# Binder chemistry at the surface of a CENP-V/GFA domain

The most distinctive residue of this site is a tryptophan, held in a loop near the end of the target chain just after two aspartates. Its broad aromatic ring lies beside acidic charge, so a binder meets greasy and charged surface side by side. The target is a CENP-V/GFA domain-containing protein from Burkholderiales, and the binder is a nanobody. Every structure and every binding outcome described here is computed; none has been measured.

Target sequence: MTAAFHGSCHCAAVRFRCELEVQQPTSRCNCSICRKSRFWKTLVAGDRFTLLQGRQALAEYRFGSRRIAHMFCRHCGVKVYGHSGAEAFGQEFYAVNLACLDDVRDEDLAALPLAYEDGRHDDWASAPAVTCIL

Starting nanobody: QVQLVESGGGLVQAGASLRLSCAASGSGVTYRYYIMGWYRQAPGKQRELVAAISEAIRSTNYADSVKGRFTISRDRAKNMVYLQMNSLKPEDTAVYYCNFAIPDPERPRDSWGQGTQVTVSS

In silico complex, binder last:
């Protein structure tokens, strides 16, 4: 069971739609890019994400293994999503910035399951020791 | 630090079924954003994706050559992934590998099992 939500960067040049499930899992990670982006995300399958507007306004950033494209609005600087094609991990997915959703109540977002990830220490079984800054 | 052990391979006749199992253990198995999959490699060919499953993405992916015949599933409580292979063809003959991947932008973490042989005779 899914519902459609719409999101945008701050200046509205980039717009998208995604489908999220009831109790959609969410996460924050202490890896370098996520810490600097304050990236509260959820992963959705490729057929549950549609870029509606603003492909020309997106700037792509890749680093490390380069298996994930990090997409920012080049005008306002907001990270909108991450993308990985199926060749990278066996499944195409988008990492959606939950802070970019426009048609969801804050209380409903806050009620979603949240996991903290310790990418720095290769400890994906445990939360990092410090989470308040993520 | 995830260890993967495949089982369930063997020799079968065309049209038969097999169920492959992959037991995952180690410090990473409780991470819910991982992707598990089955890949296969026939002699003289490159390793190819067969099926993948992820709880966080809530989706499965299948190679076109196996759609409708193979089903990937998992038992999270047991840290098991299964591949139900129906209507087997000689072209499905390969070593089948279980894969565990954490989609980490800095350091992707792929773990592979040792493989289990599937041979389908005509």
């Amino acid at each position: 069971m899914t519902a459609a939500f719409h999101g945008s960067c701050h200046c509205a040049a980039v717009r998208f739609r995604c489908e999220l499930e009831v109790q959609q899992p969410t996460s924050r990670c202490n890896c370098s890019i996520c810490r600097k982006s304050r990236f509260w995300k959820t992963l959705v399958a490729g057929d549950r994400f549609t870029l509606l507007q603003g492909r020309q306004a997106l700037a792509e950033y890749r680093f490390g293994s380069r298996r994930i494209a990090h997409m920012f609005c080049r005008h306002c600087g907001v990270k909108v999503y991450g993308h990985s094609g199926a060749e990278a991990f066996g499944q195409e997915f988008y990492a959606v910035n939950l802070a970019c959703l426009d048609d969801v109540r804050d209380e409903d977002l806050a009620a979603l399951p949240l996991a903290y990830e310790d990418g720095r220490h290769d400890d994906w079984a445990s939360a990092p020791a410090v989470t308040c800054i993520l | 630090q995830v260890q993967l052990v495949e089982s369930g391979g063997g020799l079968v006749q065309a049209g038969a079924s097999l169920r492959l199992s992959c037991a995952a253990s180690g410090s990473g198995v409780t991470y819910r954003y991982y992707i598990m999959g089955w890949y296969r490699q026939a002699p003289g060919k490159q390793r190819e994706l067969v099926a993948a499953i992820s709880e966080a993405i809530r989706s499965t992916n299948y190679a076109d050559s196996v759609k409708g015949r193979f089903t990937i599933s998992r038992d999270r409580a047991k840290n098991m992934v299964y591949l139900q292979m129906n209507s087997l063809k000689p072209e499905d003959t390969a070593v089948y590998y279980c894969n565990f991947a954490i989609p980490d932008p800095e350091r992707p973490r792929d773990s592979w099992g040792q493989g289990t042989q599937v041979t389908v005779s005509s």

Residues are numbered sequentially along each chain as shown. The tryptophan is W124, next to D122 and D123. Elsewhere the site offers an apolar strand surface (L43, V44, A45, F93), the nearby F89, and charged residues including E21, K41, R67 and E117. In the starting model, the binder's CDR1 lies near P25, S27 and E117, CDR2 covers the apolar strands, and CDR3 runs from W124 past F89 to S32 and R67. This design is the first incumbent.

## I57F + E106L

The mutant with replacements I57F in CDR2 and E106L in CDR3 underperforms the incumbent in silico. I57 sits against the target's L43, A45, Q91 and F93; F57 keeps all four and adds V44. E106 hydrogen-bonds to S32, both its side chain and its backbone, whereas L106 only lies against C31 and F63. The modelled pose also shifts, and Y33 and R58 lose contacts. Leucine cannot replace glutamate's hydrogen bonds, which may contribute to the loss, but the two edits are not separated. The incumbent stays.

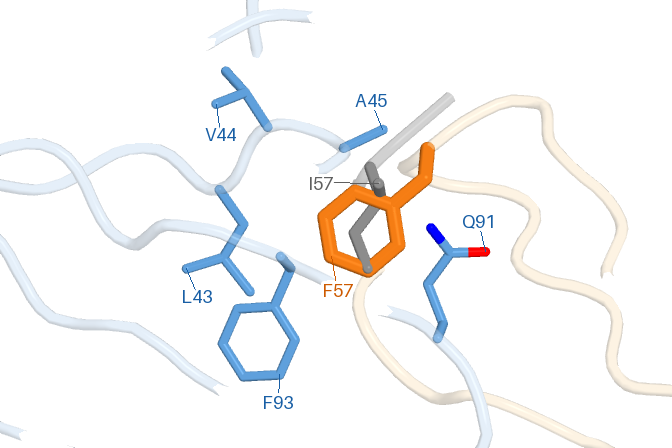
Close-up of I57F, with the old side chain gray, the new one orange and the target's L43, V44, A45, Q91 and F93 blue. The close-ups each come from a single predicted structure, whose polar contacts are dashed; only those that persist from model to model count as bonds in the text.

## I102G + R107Q

The mutant I102G + R107Q, with both replacements in CDR3, ranks about level with the incumbent. I102 rests on the target's W124, while G102 has only marginal contact with F89. R107 hydrogen-bonds to the backbone of R120, and Q107 holds no steady contact. Y31 also loses its contacts with E117, and Y33 its hydrogen bond to the backbone of T26. So many lost contacts would suggest a penalty, and the model does not explain why none appears. The incumbent is unchanged.

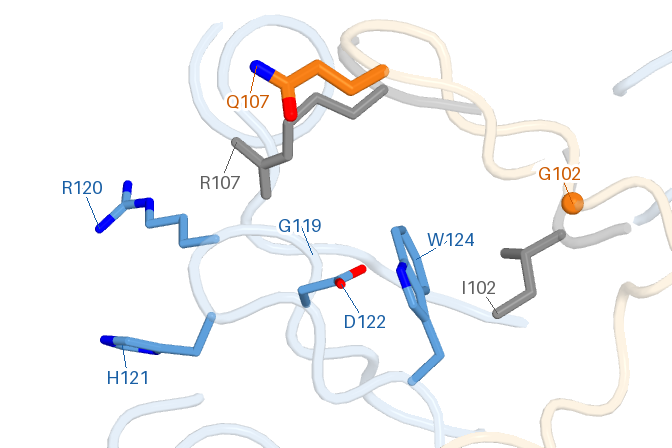
Close-up of I102G and R107Q with the target's G119, R120, H121, D122 and W124.

## R58E + S59P

The mutant R58E + S59P, altered at two neighbouring CDR2 positions, is a poorer predicted binder than the incumbent. R58 forms a salt bridge with the target's E21 and lies against P25. E58 instead brings a second negative charge close to E21. Residue 59 keeps its backbone hydrogen bond to Q91 as either serine or proline. Repulsion between the two glutamates is the likelier cause, though S59P cannot be excluded. The incumbent is kept.

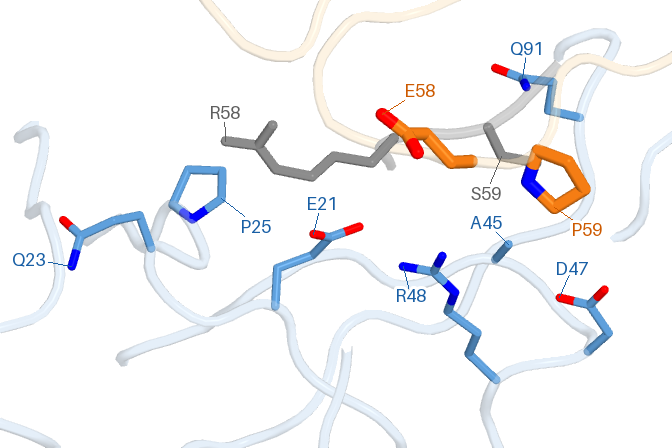
Close-up of R58E and S59P with the target's E21, Q23, P25, A45, D47, R48 and Q91.

## P103E + D110Q

The mutant P103E + D110Q, again in CDR3, ranks far lower than the incumbent. In the incumbent, P103 sits against the target's F89 and F93, and D110 forms a salt bridge with R67. The model does not place this mutant reliably, so its new contacts cannot be read. Glutamine has no charge with which to restore the pairing to R67, a plausible part of the loss, but the pair leaves the two effects mixed. The incumbent remains.

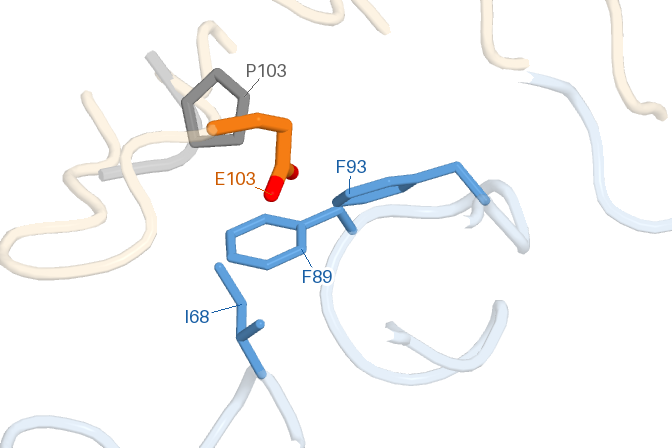
Close-up of P103E with the target's I68, F89 and F93.

## S27L + I102L

The mutant S27L + I102L, with one replacement in CDR1 and one in CDR3, shows no clear predicted change from the incumbent. The binder's S27 has only a marginal contact with the target's A125, and L27 has no steady one. L102 keeps the contact with W124 that I102 makes. Around them, A101 gains F89, while Y31 loses its hydrogen bond to E117 and D104 loses W124. Leucine and isoleucine are similar in size and greasiness, which fits the level result. The incumbent carries on.

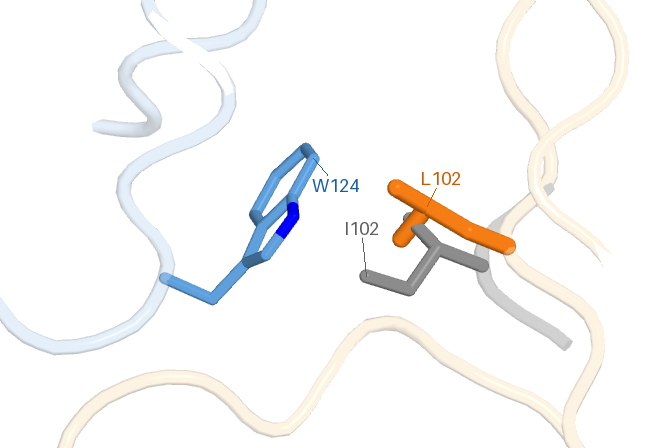
Close-up of I102L with the target's W124.

## P103E

The mutant P103E, a single CDR3 replacement, is inferior to the incumbent by the score. P103 lies between the target's F89 and F93; E103 keeps F89, reaches I68 and loses F93. A101 gains F89, but Y31, Y33 and D104 each lose a contact. With no second edit involved, the drop belongs to this replacement, probably because a charged side chain suits these aromatic neighbours poorly. The incumbent holds.

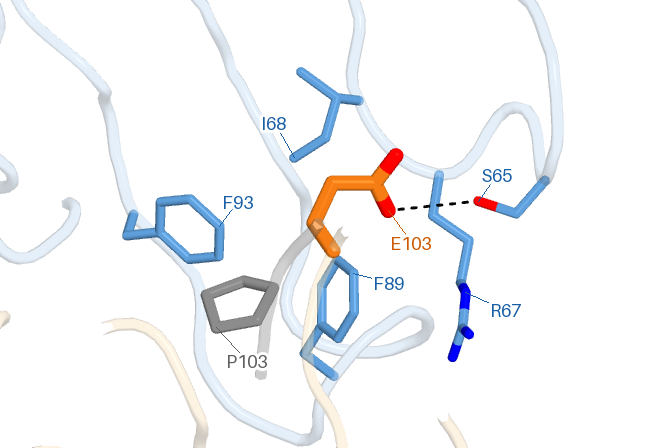
Close-up of P103E with the target's S65, R67, I68, F89 and F93.

## R58L

The mutant R58L, a single CDR2 replacement, ranks about the same as the incumbent. R58 pairs with the target's E21 and touches P25. L58 still lies against E21 but gives up the salt bridge and P25, and P108 loses its contact with R67. Losing the positive charge therefore costs little in the prediction, perhaps because leucine still offers some packing and, unlike glutamate, does not repel E21. The incumbent is retained.

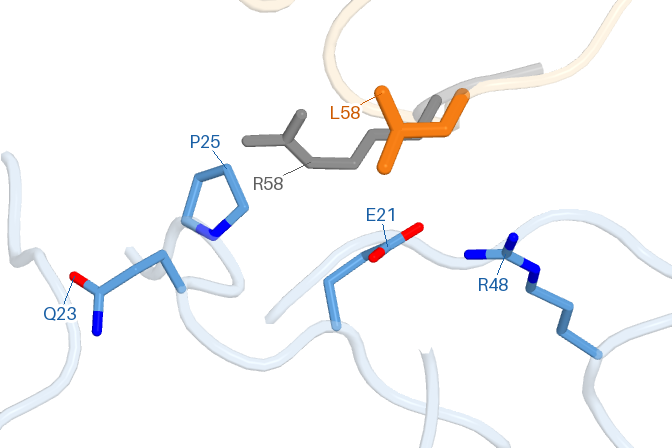
Close-up of R58L with the target's E21, Q23, P25 and R48.

## Y31F + I57R

For the mutant Y31F + I57R, in CDR1 and CDR2, the predicted effect is strongly negative. Y31 hydrogen-bonds to the target's E117 and also touches W124, and phenylalanine lacks the hydroxyl. I57 covers L43, A45, Q91 and F93. The modelled position of this mutant is too uncertain for its new contacts to be trusted. A charged arginine among mostly apolar residues is a plausible problem, but Y31F may contribute too. The incumbent stays in place.

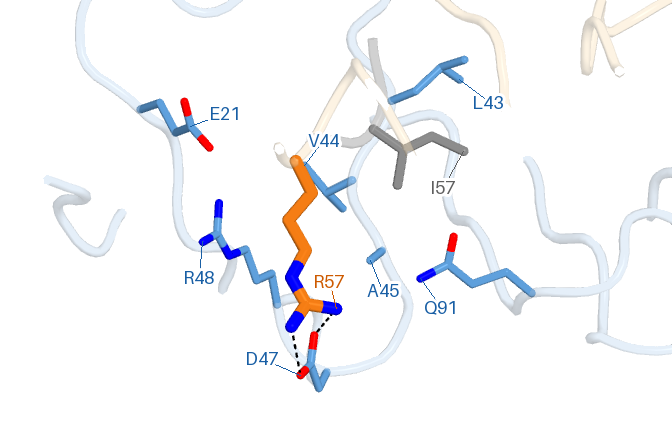
Close-up of I57R with the target's E21, L43, V44, A45, D47, R48 and Q91.

## R32F + R107T

The mutant R32F + R107T, in CDR1 and CDR3, performs on a par with the incumbent in silico. R32 and F32 both lie against the target's P25. T107 loses the hydrogen bond to the backbone of R120 and only grazes D122. Y31 gains A125, Y33 exchanges its bond to the backbone of T26 for one to the target's S27, and P108 loses R67. An aromatic ring packs readily against proline, which may be why F32 is tolerated. The incumbent is not displaced.

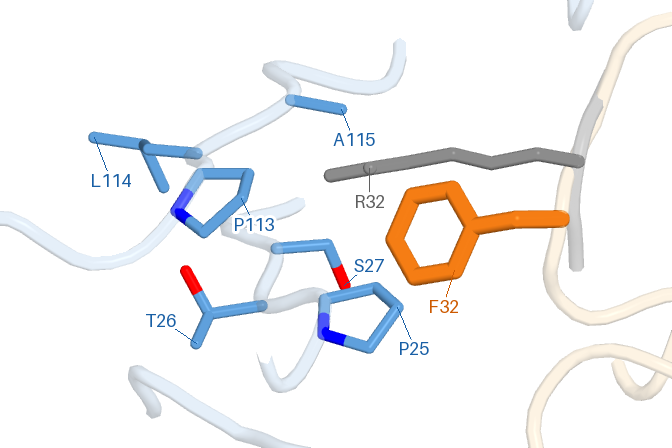
Close-up of R32F with the target's P25, T26, S27, P113, L114 and A115.

## A52Q + R109H

The mutant A52Q + R109H, in CDR2 and CDR3, ranks level with the incumbent, near enough. A52 touches the target's G90; Q52 keeps that contact and hydrogen-bonds to Q91 and to the backbone of F89. R109 has a salt bridge with D122, which H109 exchanges for a hydrogen bond. Nearby, N61, A101 and P105 gain contacts while Y33 and P108 lose some. The new polar contacts may offset the lost salt bridge, though the pair cannot show this. The incumbent continues.

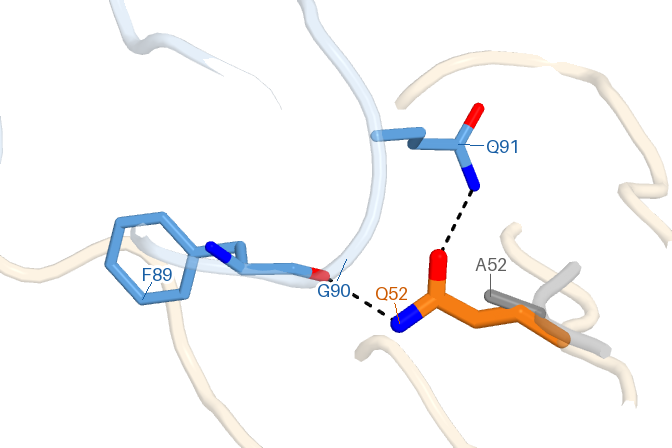
Close-up of A52Q with the target's F89, G90 and Q91.

## R107K + R109M

The mutant R107K + R109M, with both replacements in CDR3, is neither clearly better nor clearly worse than the incumbent by the score. K107 preserves R107's hydrogen bond to the backbone of the target's R120. M109 has no steady contact, so the salt bridge from R109 to D122 disappears, and P108 loses S65. That salt bridge may contribute little to predicted binding. The incumbent is unaltered.

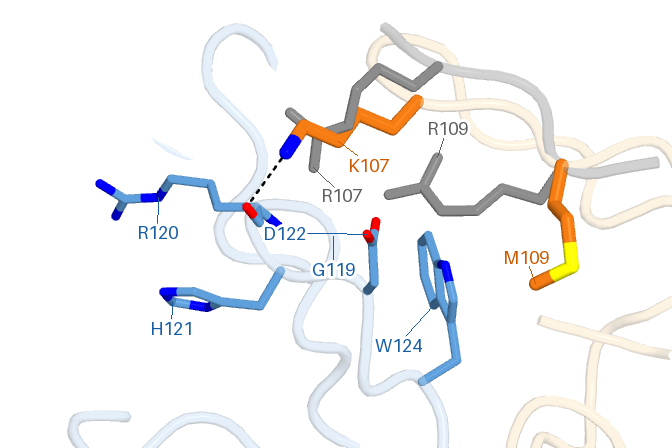
Close-up of R107K and R109M with the target's G119, R120, H121, D122 and W124.

## Y33E

The mutant Y33E, a single CDR1 replacement, outperforms the incumbent in silico and becomes the new incumbent. Y33 lies against the target's P25, S27 and E117 and hydrogen-bonds to the backbone of T26. E33 gives up P25 and T26, hydrogen-bonds to S27, touches L43 and forms a salt bridge with K41. It also sits close to E117, a like charge that should be unfavourable. The attraction to K41 probably outweighs that repulsion. Later mutants all carry E33.

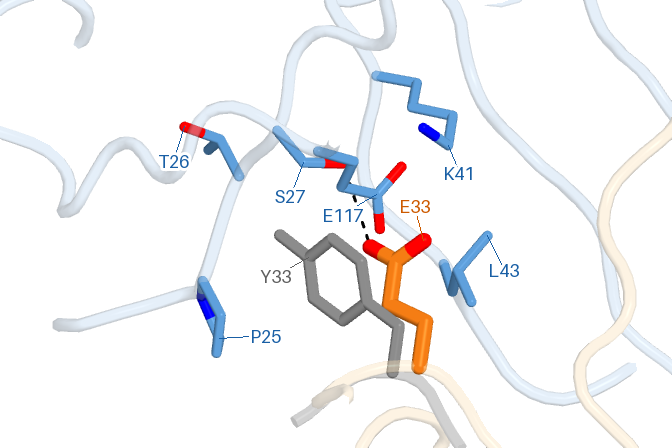
Close-up of Y33E with the target's P25, T26, S27, K41, L43 and E117.

## G28S + Y34S

The mutant G28S + Y34S, with both replacements in CDR1, is a better predicted binder than the incumbent and takes its place. G28 has no steady contact with the target; S28 comes only marginally near D122, D123, W124 and A125. Residue 34 makes no steady contact as tyrosine or as serine. Elsewhere, R32 touches P25 and P105 gains a backbone hydrogen bond with S65, but D104 now lies near the like-charged D122 and E33 loses packing against E117. These contacts do not clearly explain the gain, and neither serine can be credited alone. Both are carried forward with E33.

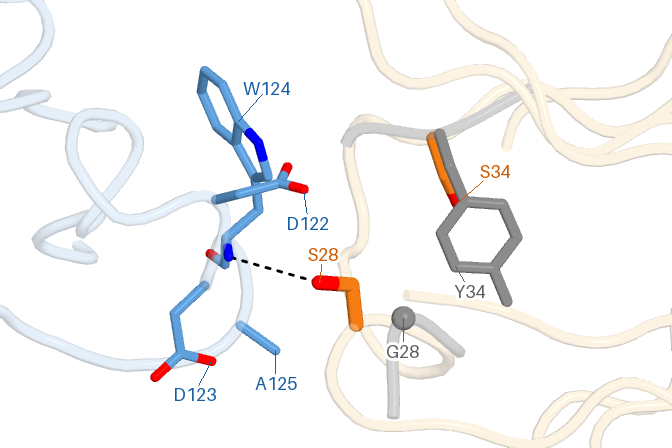
Close-up of G28S and Y34S with the target's D122, D123, W124 and A125.

## I57A + P103F

The mutant I57A + P103F, in CDR2 and CDR3, ranks far below the incumbent. A57 keeps the target's A45 and F93 and adds V44, but loses L43 and Q91. F103 holds F89 and F93 and extends to L43, I68 and A95. S54, N61 and P105 also gain contacts, while I35 loses Q91. The longer contact list does not bring a better rank. Alanine may simply be too small to fill isoleucine's place, although the larger F103 could also be at fault. The incumbent stands.

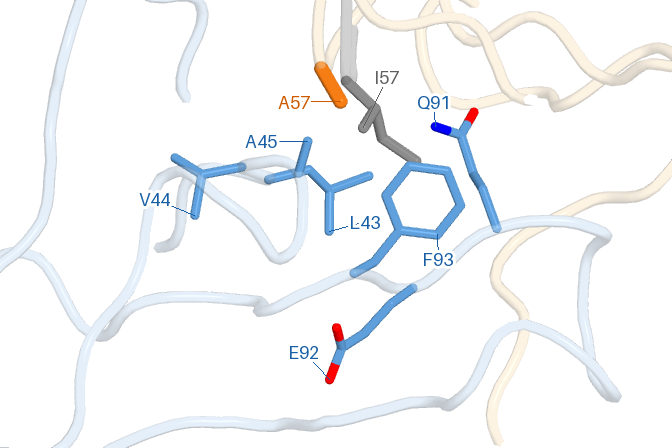
Close-up of I57A with the target's L43, V44, A45, Q91, E92 and F93.

## E33Q + N61M

The mutant E33Q + N61M, in CDR1 and CDR2, is far inferior to the incumbent by the score. Q33 keeps E33's contacts with the target's S27 and L43 but, being neutral, loses the salt bridge with K41. M61 touches Q91 and gives up N61's hydrogen bond to the backbone of G90. A52, P105 and R109 gain contacts; R32, I35 and I57 lose some. Losing the charge at 33 fits the earlier gain from Y33E, but N61M may share the blame. The incumbent is kept.

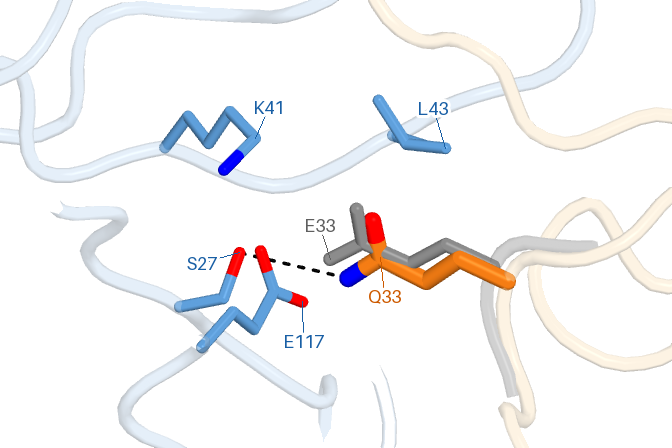
Close-up of E33Q with the target's S27, K41, L43 and E117.

## R32V + I102D

The mutant R32V + I102D, in CDR1 and CDR3, is a much poorer predicted binder than the incumbent. V32 loses R32's contact with the target's P25. D102 leaves W124 and has only a slight contact with F89. P105 loses a backbone hydrogen bond to S65, and R107 its bond to the backbone of G119. Since glycine at 102 was tolerated, the missing tryptophan contact alone is a weak explanation; a negative charge near the acidic D122 and D123 is a likelier one, with R32V a possible contributor. The incumbent remains.

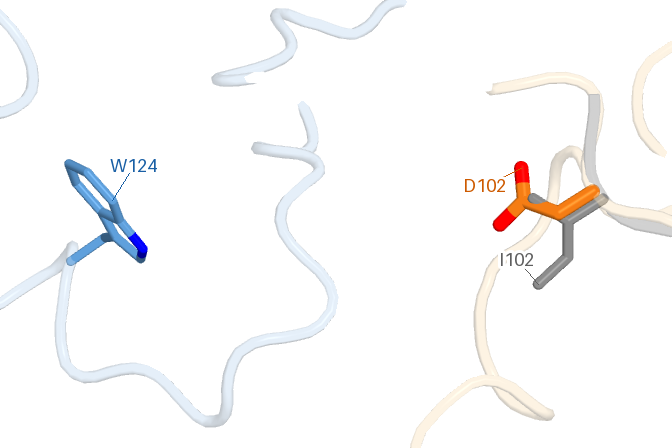
Close-up of I102D with the target's W124.

## I57H

The mutant I57H, a single CDR2 replacement, ranks far lower than the incumbent. H57 still touches the target's L43, A45 and F93 and gains V44, but loses Q91. P105 gains H70 and R107 loses D122. Most of the contacts survive, so their number does not explain the fall. Histidine is more polar than isoleucine, which probably suits this apolar surface less well. The incumbent is again retained.

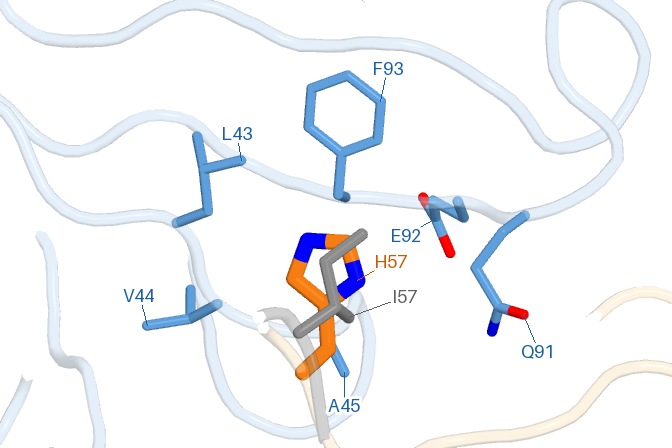
Close-up of I57H with the target's L43, V44, A45, Q91, E92 and F93.

## The best design

The overall best is the incumbent carrying Y33E, G28S and Y34S, which ranks far higher than the starting nanobody.

Best nanobody: QVQLVESGGGLVQAGASLRLSCAASGSSVTYRESIMGWYRQAPGKQRELVAAISEAIRSTNYADSVKGRFTISRDRAKNMVYLQMNSLKPEDTAVYYCNFAIPDPERPRDSWGQGTQVTVSS

Its modelled interface is confident. E33 pairs with the target's K41, I57 covers L43, A45, Q91 and F93, and P103 sits against F89 and F93. E106 hydrogen-bonds to S32, while R58 and D110 form salt bridges with E21 and R67.

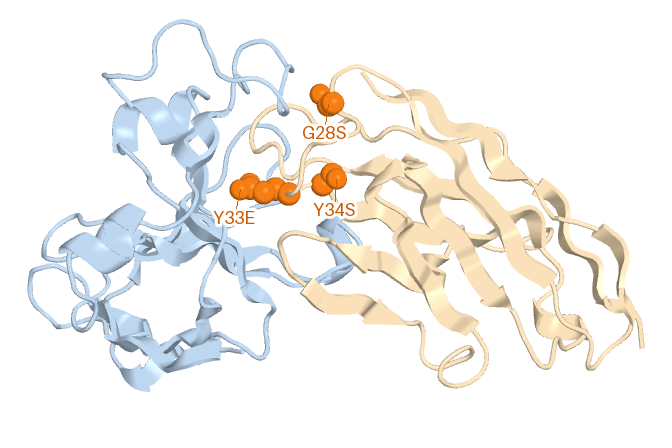
The whole complex, with the target pale blue, the binder pale orange and the side chains that differ from the start shown as orange spheres.

## What this target wants from a binder

The predictions favor a compact apolar side chain at 57, over L43, A45 and F93. Isoleucine is the best residue tried there: histidine alone ranks far worse, and phenylalanine, alanine and arginine all fall in pairs. Position 103, facing F89 and F93, favors proline. Glutamate alone is harmful there, and phenylalanine was tried only beside I57A.

At 33, a negative charge within reach of K41 is favored. Glutamate helps on its own, and the neutral glutamine falls far behind, though together with N61M. Position 58 should avoid negative charge near E21; arginine and leucine rank alike, so a salt bridge there seems optional.

Near W124, position 102 tolerates isoleucine, leucine and even glycine, whereas aspartate is best avoided, with the caveat that it came with R32V. Positions 107 and 109 look permissive, since every replacement tried there held level, always in pairs. Keeping E106 at S32, D110 at R67 and N61 at G90 is prudent, but none of these was tested alone. The serines at 28 and 34 are favored as a pair, for reasons the contacts do not reveal.

The broader lesson is to match charge and polarity before counting contacts: several mutants gain contacts and still rank far lower.